# Tuning a minibinder against a dinitrogenase cofactor biosynthesis protein

The target is a dinitrogenase iron-molybdenum cofactor biosynthesis domain-containing protein, and the binder is a 93-residue minibinder.

Target sequence: MRKPKQSLRNCQVSRFDPMNRIRIAIPTDDGINIFRRMLGRARKMFIYEIENGMQFKLIEKRNNPFAGTMQHLKTLDVYELISDCDIIISGNIGKKGIKRLRERGMELFFKKGNIQEALIDFIKEELQKDKDKL

Starting binder: DKADEKKLKKLIDEIAKKAKGKGITKKDLEALAKAFADPGMTKFFIKYYDKLKKMLSPEAIAQKVKNGKMPPGDEIDAKLTLSSLENLKVALQ

Co-folded model of the target and the binder:
Amino acid sequence: MRKPKQSLRNCQVSRFDPMNRIRIAIPTDDGINIFRRMLGRARKMFIYEIENGMQFKLIEKRNNPFAGTMQHLKTLDVYELISDCDIIISGNIGKKGIKRLRERGMELFFKKGNIQEALIDFIKEELQKDKDKL
Amino acid sequence: DKADEKKLKKLIDEIAKKAKGKGITKKDLEALAKAFADPGMTKFFIKYYDKLKKMLSPEAIAQKVKNGKMPPGDEIDAKLTLSSLENLKVALQ
Repeated sequence: MRKPKQSLRNCQVSRFDPMNRIRIAIPTDDGINIFRRMLGRARKMFIYEIENGMQFKLIEKRNNPFAGTMQHLKTLDVYELISDCDIIISGNIGKKGIKRLRERGMELFFKKGNIQEALIDFIKEELQKDKDKL
Repeated sequence: DKADEKKLKKLIDEIAKKAKGKGITKKDLEALAKAFADPGMTKFFIKYYDKLKKMLSPEAIAQKVKNGKMPPGDEIDAKLTLSSLENLKVALQ
């Protein structure tokens, strides 16, 4: 398991080495849009890898074991499902979930709508922004 | 539905025409990305995937930059758009 304590917090300066791979987990029901409600209720977590800040690839579709039930993933269950990821981009995360996920080294970003559009925006806003700060 | 597919086809045909003429712009790439954000148009994406991939392939983009039909800065946007198309294909399977 990768070091979850090393985060991208305040690190817009930092760690966009072309050789680094960034894994992003995105909750979704339809594979197209970011899930709008609480993270633990999404049917799936789609895993994207970003390389060199110019390409991003859907590498895995992970299922929520409680999909289609009255239950939902609690924060620890979410973390276990995506502990290999560096970042979560979600529409909603409860306040306790935010605290607990950050304590475990997850970087959290909040976006709505289409996953591809949100990922492109993320790359431009967070990964390519370092060029502008030279 | 058919109205959404017609809009998508019109957009793709307009951009393909620009690709043969003046060249594809950043606004054209943004319009494609926005169309694929629209659920009504996304469902028809697979039908047009081969045309979009051919138009946005790394080889096609490099040639357009070489021929002055695309600024080098827009190449990054084209690569991001191609990534999104490939991801949508995987997501819809």

The site joins target strands, which carry Y48, M54 to L58, and K61, with a target helix bearing Q116, E117, I120, D121, I123 and K124. Target loops add G31, I32 and N114. The binder meets this surface mainly through helix 5, from I76 to L92, with a smaller contribution from helix 2.

All structures and effects on binding here are computed, not measured. Each variant is built on the best design so far, the incumbent, and its substitutions are kept only if it does better.

## 1. L88->Y + L92->I

The binder with L88->Y + L92->I is predicted to underperform the incumbent, which is the starting design. Binder Y88 keeps the leucine's contact with target Q116 and adds a hydrogen bond to target N114. Binder I92, however, loses the leucine's hold on target I32. The new bond is not enough to make the pair favorable, though either substitution could be responsible.

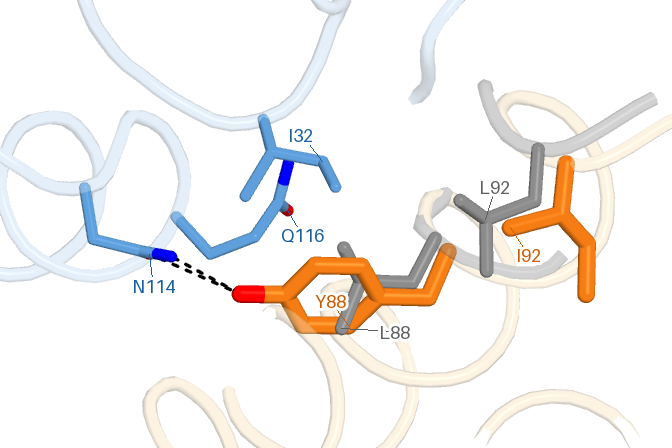
L88->Y + L92->I near target I32, N114 and Q116, with old side chains in gray, new ones in orange and target residues in blue. Throughout, dashed lines are the polar contacts of just the one model drawn; the text counts only contacts that most of the models share.

## 2. L92->F

Carrying L92->F, the binder is expected to attach less firmly. Phenylalanine rests against target I32 as leucine does, but at the far end of helix 5, binder I76 leaves target M54. The larger, stiffer ring may shift how the whole helix sits.

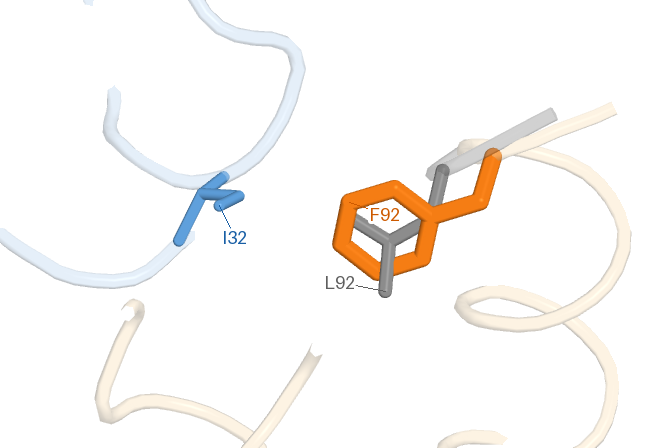
L92->F beside target I32.

## 3. A37->S + A91->M + Q93->A

With A37->S + A91->M + Q93->A, predicted binding deteriorates. On binder helix 2, S37 adds hydrogen bonding to the alanine's contact with target N114 and also reaches target E117. Binder M91 meets target G31 and I32 and makes a backbone hydrogen bond to target K61, while binder position 93 stays peripheral.

Meanwhile, binder N87 loses its close fit against target Y48 and L58. Gains at the edges may come at the expense of the center.

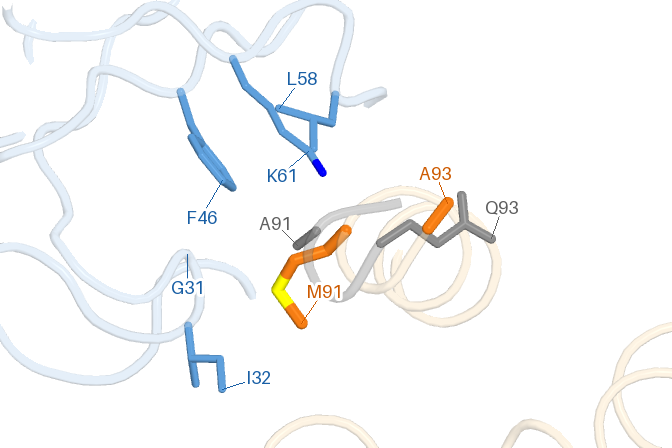
A91->M + Q93->A with target G31, I32, F46, L58 and K61.

## 4. L80->K + N87->S

The binder with L80->K + N87->S is predicted to fall far short of the incumbent. The variant cannot be placed reliably on the target, so only the old contacts offer clues. Binder L80 sits among target M54, F56, I120 and I123, a nonpolar patch ill suited to a charged lysine. Binder N87 hydrogen-bonds to target Q116 and the backbone of target F56 and L58, a span that serine is probably too short to cover. Either change could be costly.

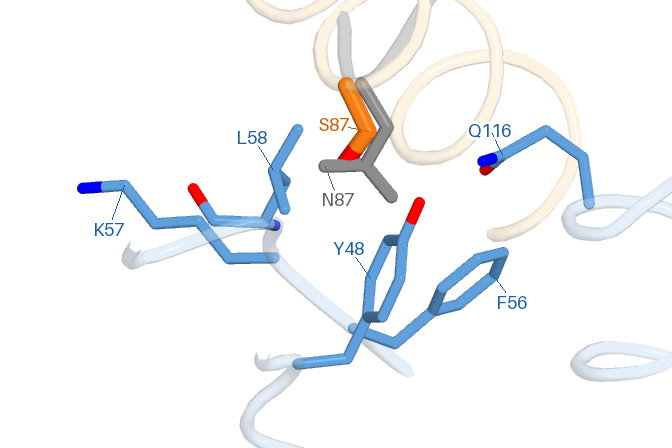
N87->S, laid onto the earlier design's pose, with target Y48, F56, K57, L58 and Q116.

## 5. S84->W

Carrying S84->W, the binder is expected to hold the target less firmly. Tryptophan keeps the serine's contact with target Q116 and adds a backbone hydrogen bond to it. Yet binder N87 no longer nestles against that glutamine, and binder I76 loses target M54. A bulky ring in the middle of helix 5 plausibly crowds the interface.

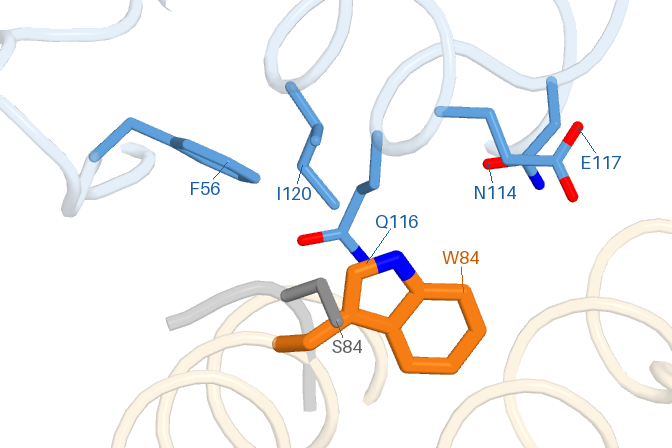
S84->W among target F56, N114, Q116, E117 and I120.

## 6. Q93->M

With Q93->M, computed binding holds about steady, and the incumbent stays. The binder's terminal residue only grazes target K61, whether it is polar glutamine or nonpolar methionine, so its chemistry seems to matter little.

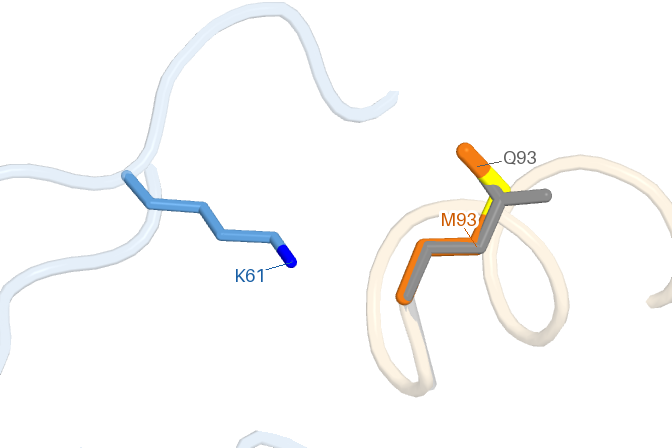
Q93->M near target K61.

## 7. K79->R + N87->D + A91->M

The binder with K79->R + N87->D + A91->M is predicted to underperform the incumbent by a wide margin, and its placement is uncertain. Binder K79 and A91 hardly engage the target in the incumbent, so suspicion falls on position 87, though it is not tested alone. Aspartate resembles asparagine in shape, but it is charged and lacks the amide NH2 that can donate a hydrogen bond to a strand's carbonyl.

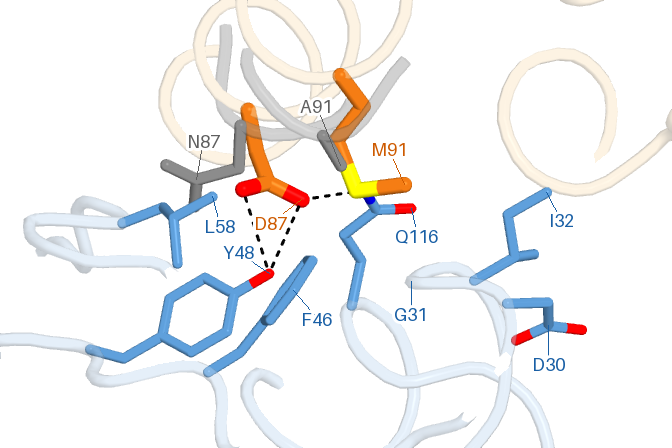
N87->D + A91->M with target D30, G31, I32, F46, Y48, L58 and Q116.

## 8. A33->K + K79->F

Carrying A33->K + K79->F, the binder is expected to attach more firmly, and this variant becomes the incumbent. On binder helix 2, A33 has no lasting contact, whereas the long lysine reaches target I120, although it also approaches the like charge of target K124. Binder F79 only brushes target M54, as K79 does.

The gain may come from lysine's hydrocarbon stem covering the isoleucine, from a nonpolar ring replacing a charge near the methionine, or from both.

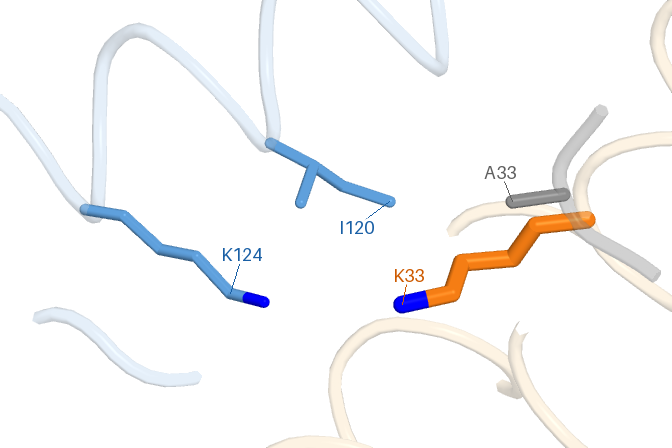
A33->K with target I120 and K124.

## 9. L80->Y + S84->H

With L80->Y + S84->H, modelled binding deteriorates versus the new incumbent. Binder Y80 lies against target I120 and K124, giving up the leucine's contacts with target M54, F56 and I123. Binder H84 still meets target Q116, but binder A37 loses target N114. One or both rings may be too large for this face of the helix.

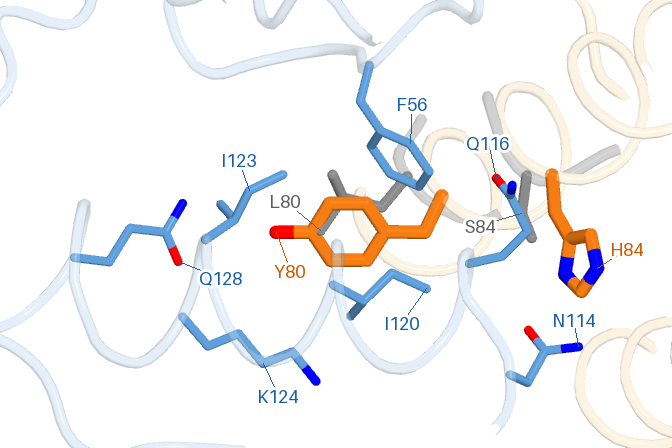
L80->Y + S84->H with target F56, N114, Q116, I120, I123, K124 and Q128.

## 10. S83->A + N87->S + A91->K

The binder with S83->A + N87->S + A91->K is predicted to trail far behind the incumbent, and no trustworthy bound arrangement emerges. In the incumbent, binder S83 and N87 both hydrogen-bond to the backbone of target F56. Removing the hydroxyl from one and the amide from the other probably undoes this attachment to the strand. Binder K91 might also be repelled by target K61.

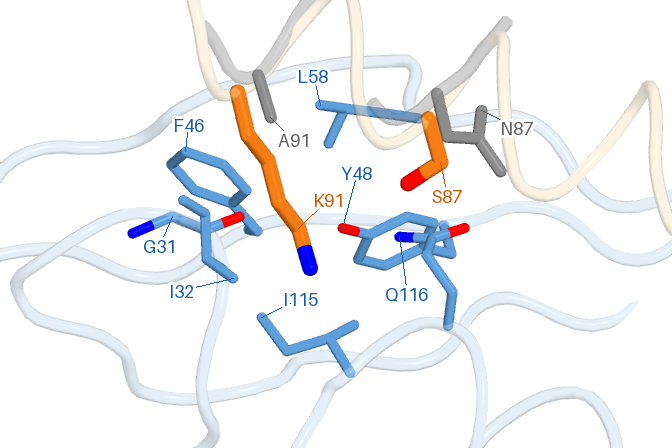
N87->S + A91->K, laid onto the earlier design's pose, with target G31, I32, F46, Y48, L58, I115 and Q116.

## 11. S84->I + N87->T

Carrying S84->I + N87->T, the binder is expected to attach far less firmly. Binder I84 keeps target Q116 and adds target I120. Binder T87 still lies along the target strands and hydrogen-bonds to target Q116, but the bonds to the backbone of target F56 and L58 disappear. Binder A37 and L80 also lose target N114 and M54, respectively.

Although the substitutions are not separated, this suggests that touching the strand cannot replace satisfying its backbone polar groups.

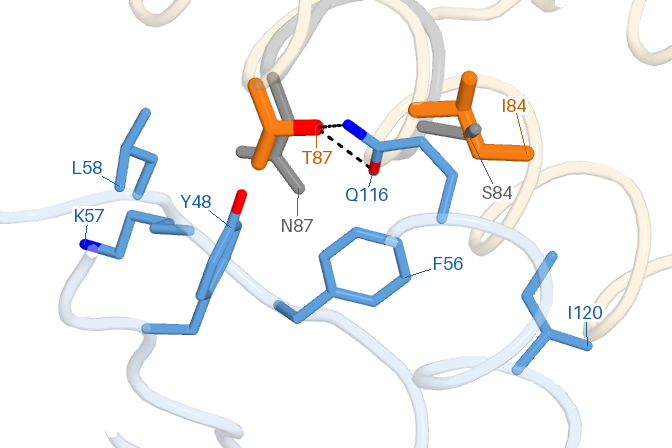
S84->I + N87->T with target Y48, F56, K57, L58, Q116 and I120.

## 12. S83->N

With S83->N, predicted binding weakens. Like serine, asparagine rests on target F56 and hydrogen-bonds to its backbone. Elsewhere, binder A91 gains a backbone hydrogen bond to target K61, while binder L80 loses target M54. This exchange does not clearly explain the decline.

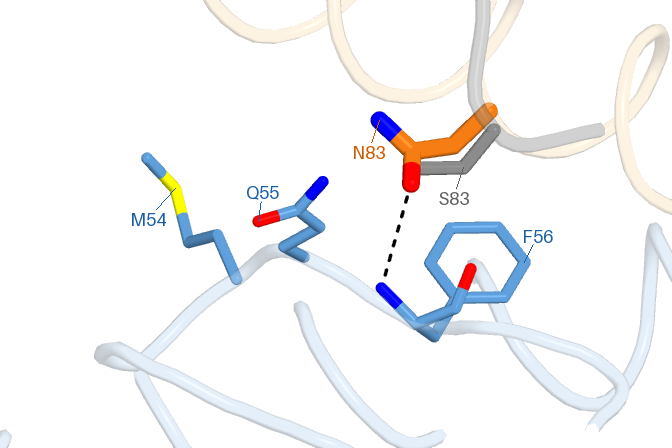
S83->N beside target M54, Q55 and F56.

## 13. A37->H + D77->Q + F79->Y

The binder with A37->H + D77->Q + F79->Y is predicted to do far worse than the incumbent. Several contacts look attractive: binder H37 hydrogen-bonds to target E117, binder Y79 settles against target M54, and binder K33 forms a salt bridge with target D121.

However, binder D77's salt bridge with target K124 becomes a hydrogen bond from neutral glutamine, and binder I76 leaves target M54. Losing the acid may be especially costly because binder K26 and K33 lie near that target lysine in the incumbent, but the other substitutions could contribute too.

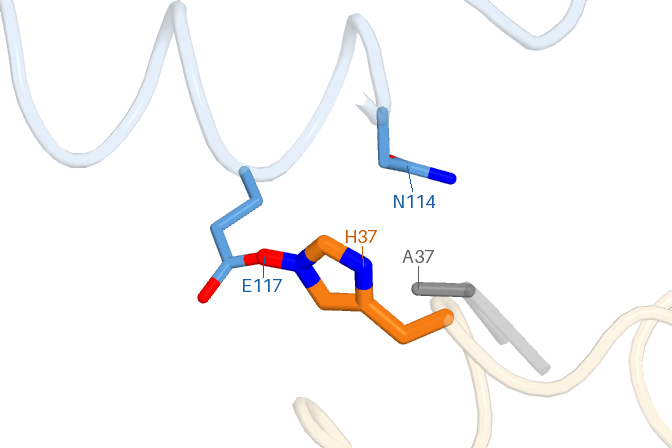
A37->H with target N114 and E117.

## 14. T81->I + S83->N + S84->A

Carrying T81->I + S83->N + S84->A, the binder is expected to attach more firmly, and it becomes the incumbent. Binder I81 just skims target I120, where threonine makes no stable contact. Binder N83 keeps the backbone bond to target F56 and also touches target Q55, while binder A84 stays against target Q116. On helix 2, binder K33 trades its closeness to target K124 for a salt bridge with target D121, and binder F36 gains a backbone hydrogen bond to target N114.

Notice that S83->N alone is unfavorable in variant 12. Its companions either outweigh it or change how it fits, perhaps because small, helix-favoring alanine lets the surfaces settle together.

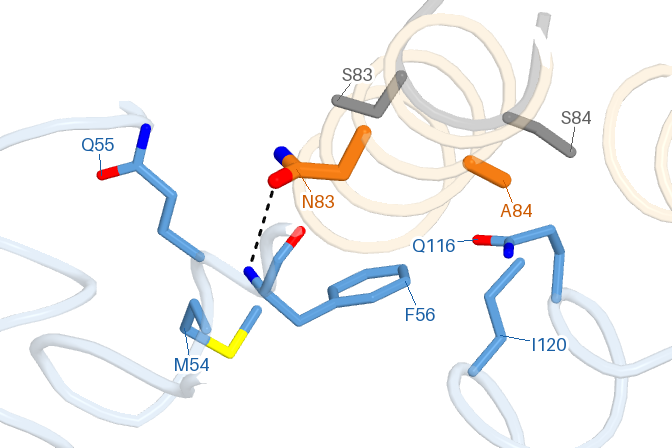
S83->N + S84->A with target M54, Q55, F56, Q116 and I120.

## 15. Y48->F

With Y48->F, modelled binding is essentially unchanged, so the tyrosine stays. This is the binder's own Y48, on helix 3, distinct from target Y48. Neither ring makes lasting contact with the target, which probably explains why the hydroxyl is dispensable.

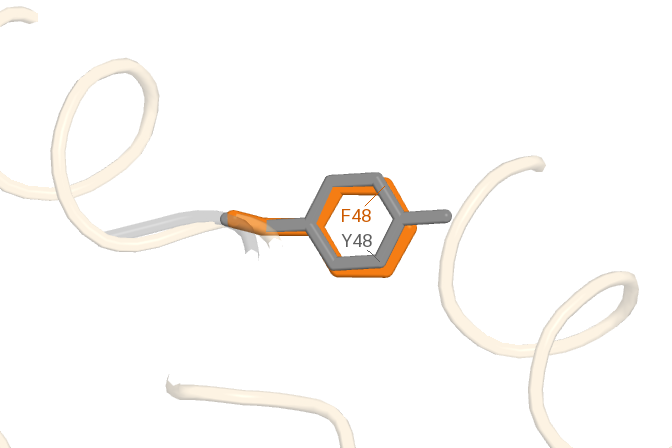
Binder Y48->F, with no target residue close enough to draw.

## 16. L82->F

The binder with L82->F is predicted to outbind the incumbent and takes its place. Neither side chain at this helix 5 position has a steady target partner. Binder K26 no longer sits near the like charge of target K124, but binder K33 loses target E117, and binder F36 loses its hydrogen bond to target N114.

These contacts do not readily explain the gain. The ring may act indirectly, by adjusting how the binder's helices fit together.

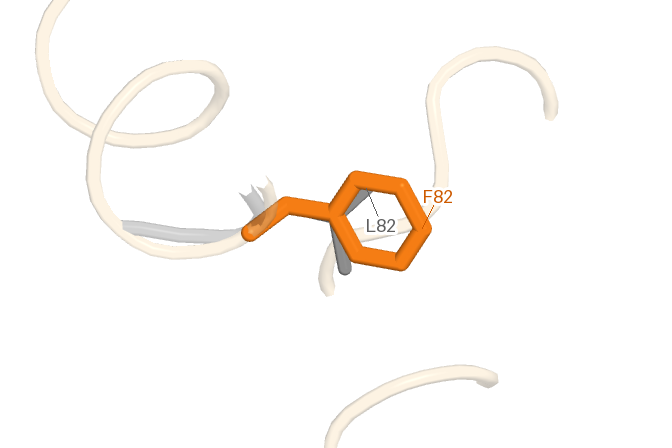
Binder L82->F, with no target residue near enough to show.

## 17. F79->Y + A91->V

Carrying F79->Y + A91->V, the binder is expected to attach about as firmly as the incumbent, which stays. Either ring at binder position 79 lies against target M54 and Q55. Binder V91 touches target G31 but lacks the alanine's backbone hydrogen bond to target K61. Among other shifts, binder L80 regains target M54 and binder L92 loses target I32. The gains and losses appear to cancel.

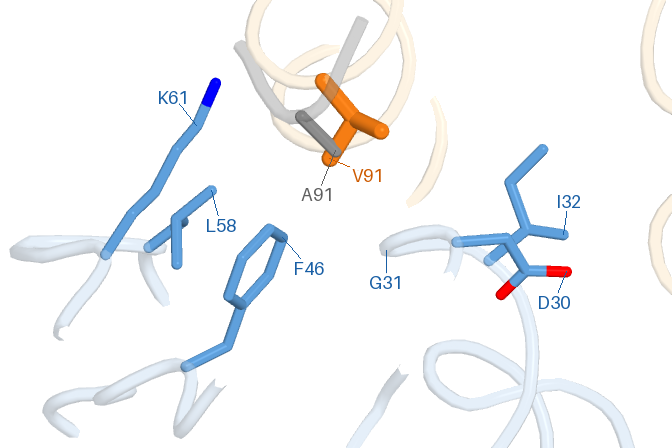
A91->V with target D30, G31, I32, F46, L58 and K61.

## The resulting design and what the target wants

The best design is variant 16, which carries A33->K + K79->F + T81->I + L82->F + S83->N + S84->A. It is predicted to bind far better than the start, and its interface is modelled with confidence.

Final binder: DKADEKKLKKLIDEIAKKAKGKGITKKDLEALKKAFADPGMTKFFIKYYDKLKKMLSPEAIAQKVKNGKMPPGDEIDAFLIFNALENLKVALQ

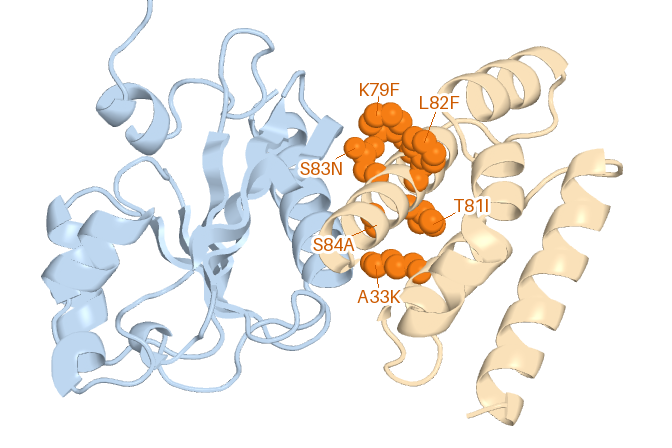
The whole final complex, with the target in pale blue, the binder in pale orange and side chains that differ from the start as orange spheres.

The predictions favor a helix that hydrogen-bonds to the target's strand backbone while covering the adjacent nonpolar patch. Binder N87 appears central, linking the backbone of target F56 and L58 to target Q116. Every variant replacing it with serine, aspartate or threonine fares far worse, although each also carries other substitutions.

Around that asparagine, the favored binder has leucine at 80 against target F56, I120 and I123, an acid at 77 facing target K124, and a small residue at 84 beside target Q116. Binder position 83 offers a compact hydrogen-bonding side chain to target F56, with asparagine succeeding only alongside binder I81 and A84.

At the margins, the predictions favor designs with binder K33 reaching target I120 and D121, an aromatic ring at 79 over target M54 and Q55, and leucine rather than phenylalanine at 92. Binder F82 helps without steady target contact, while the changes tried alone at binder 48 and 93 make little difference.

The predictions argue against bulk at binder 84 and, less directly, against lysine or tyrosine at 80 and loss of the charge at 77. Added contacts often accompany weaker predicted binding here, so weigh each new one against what it displaces along the helix.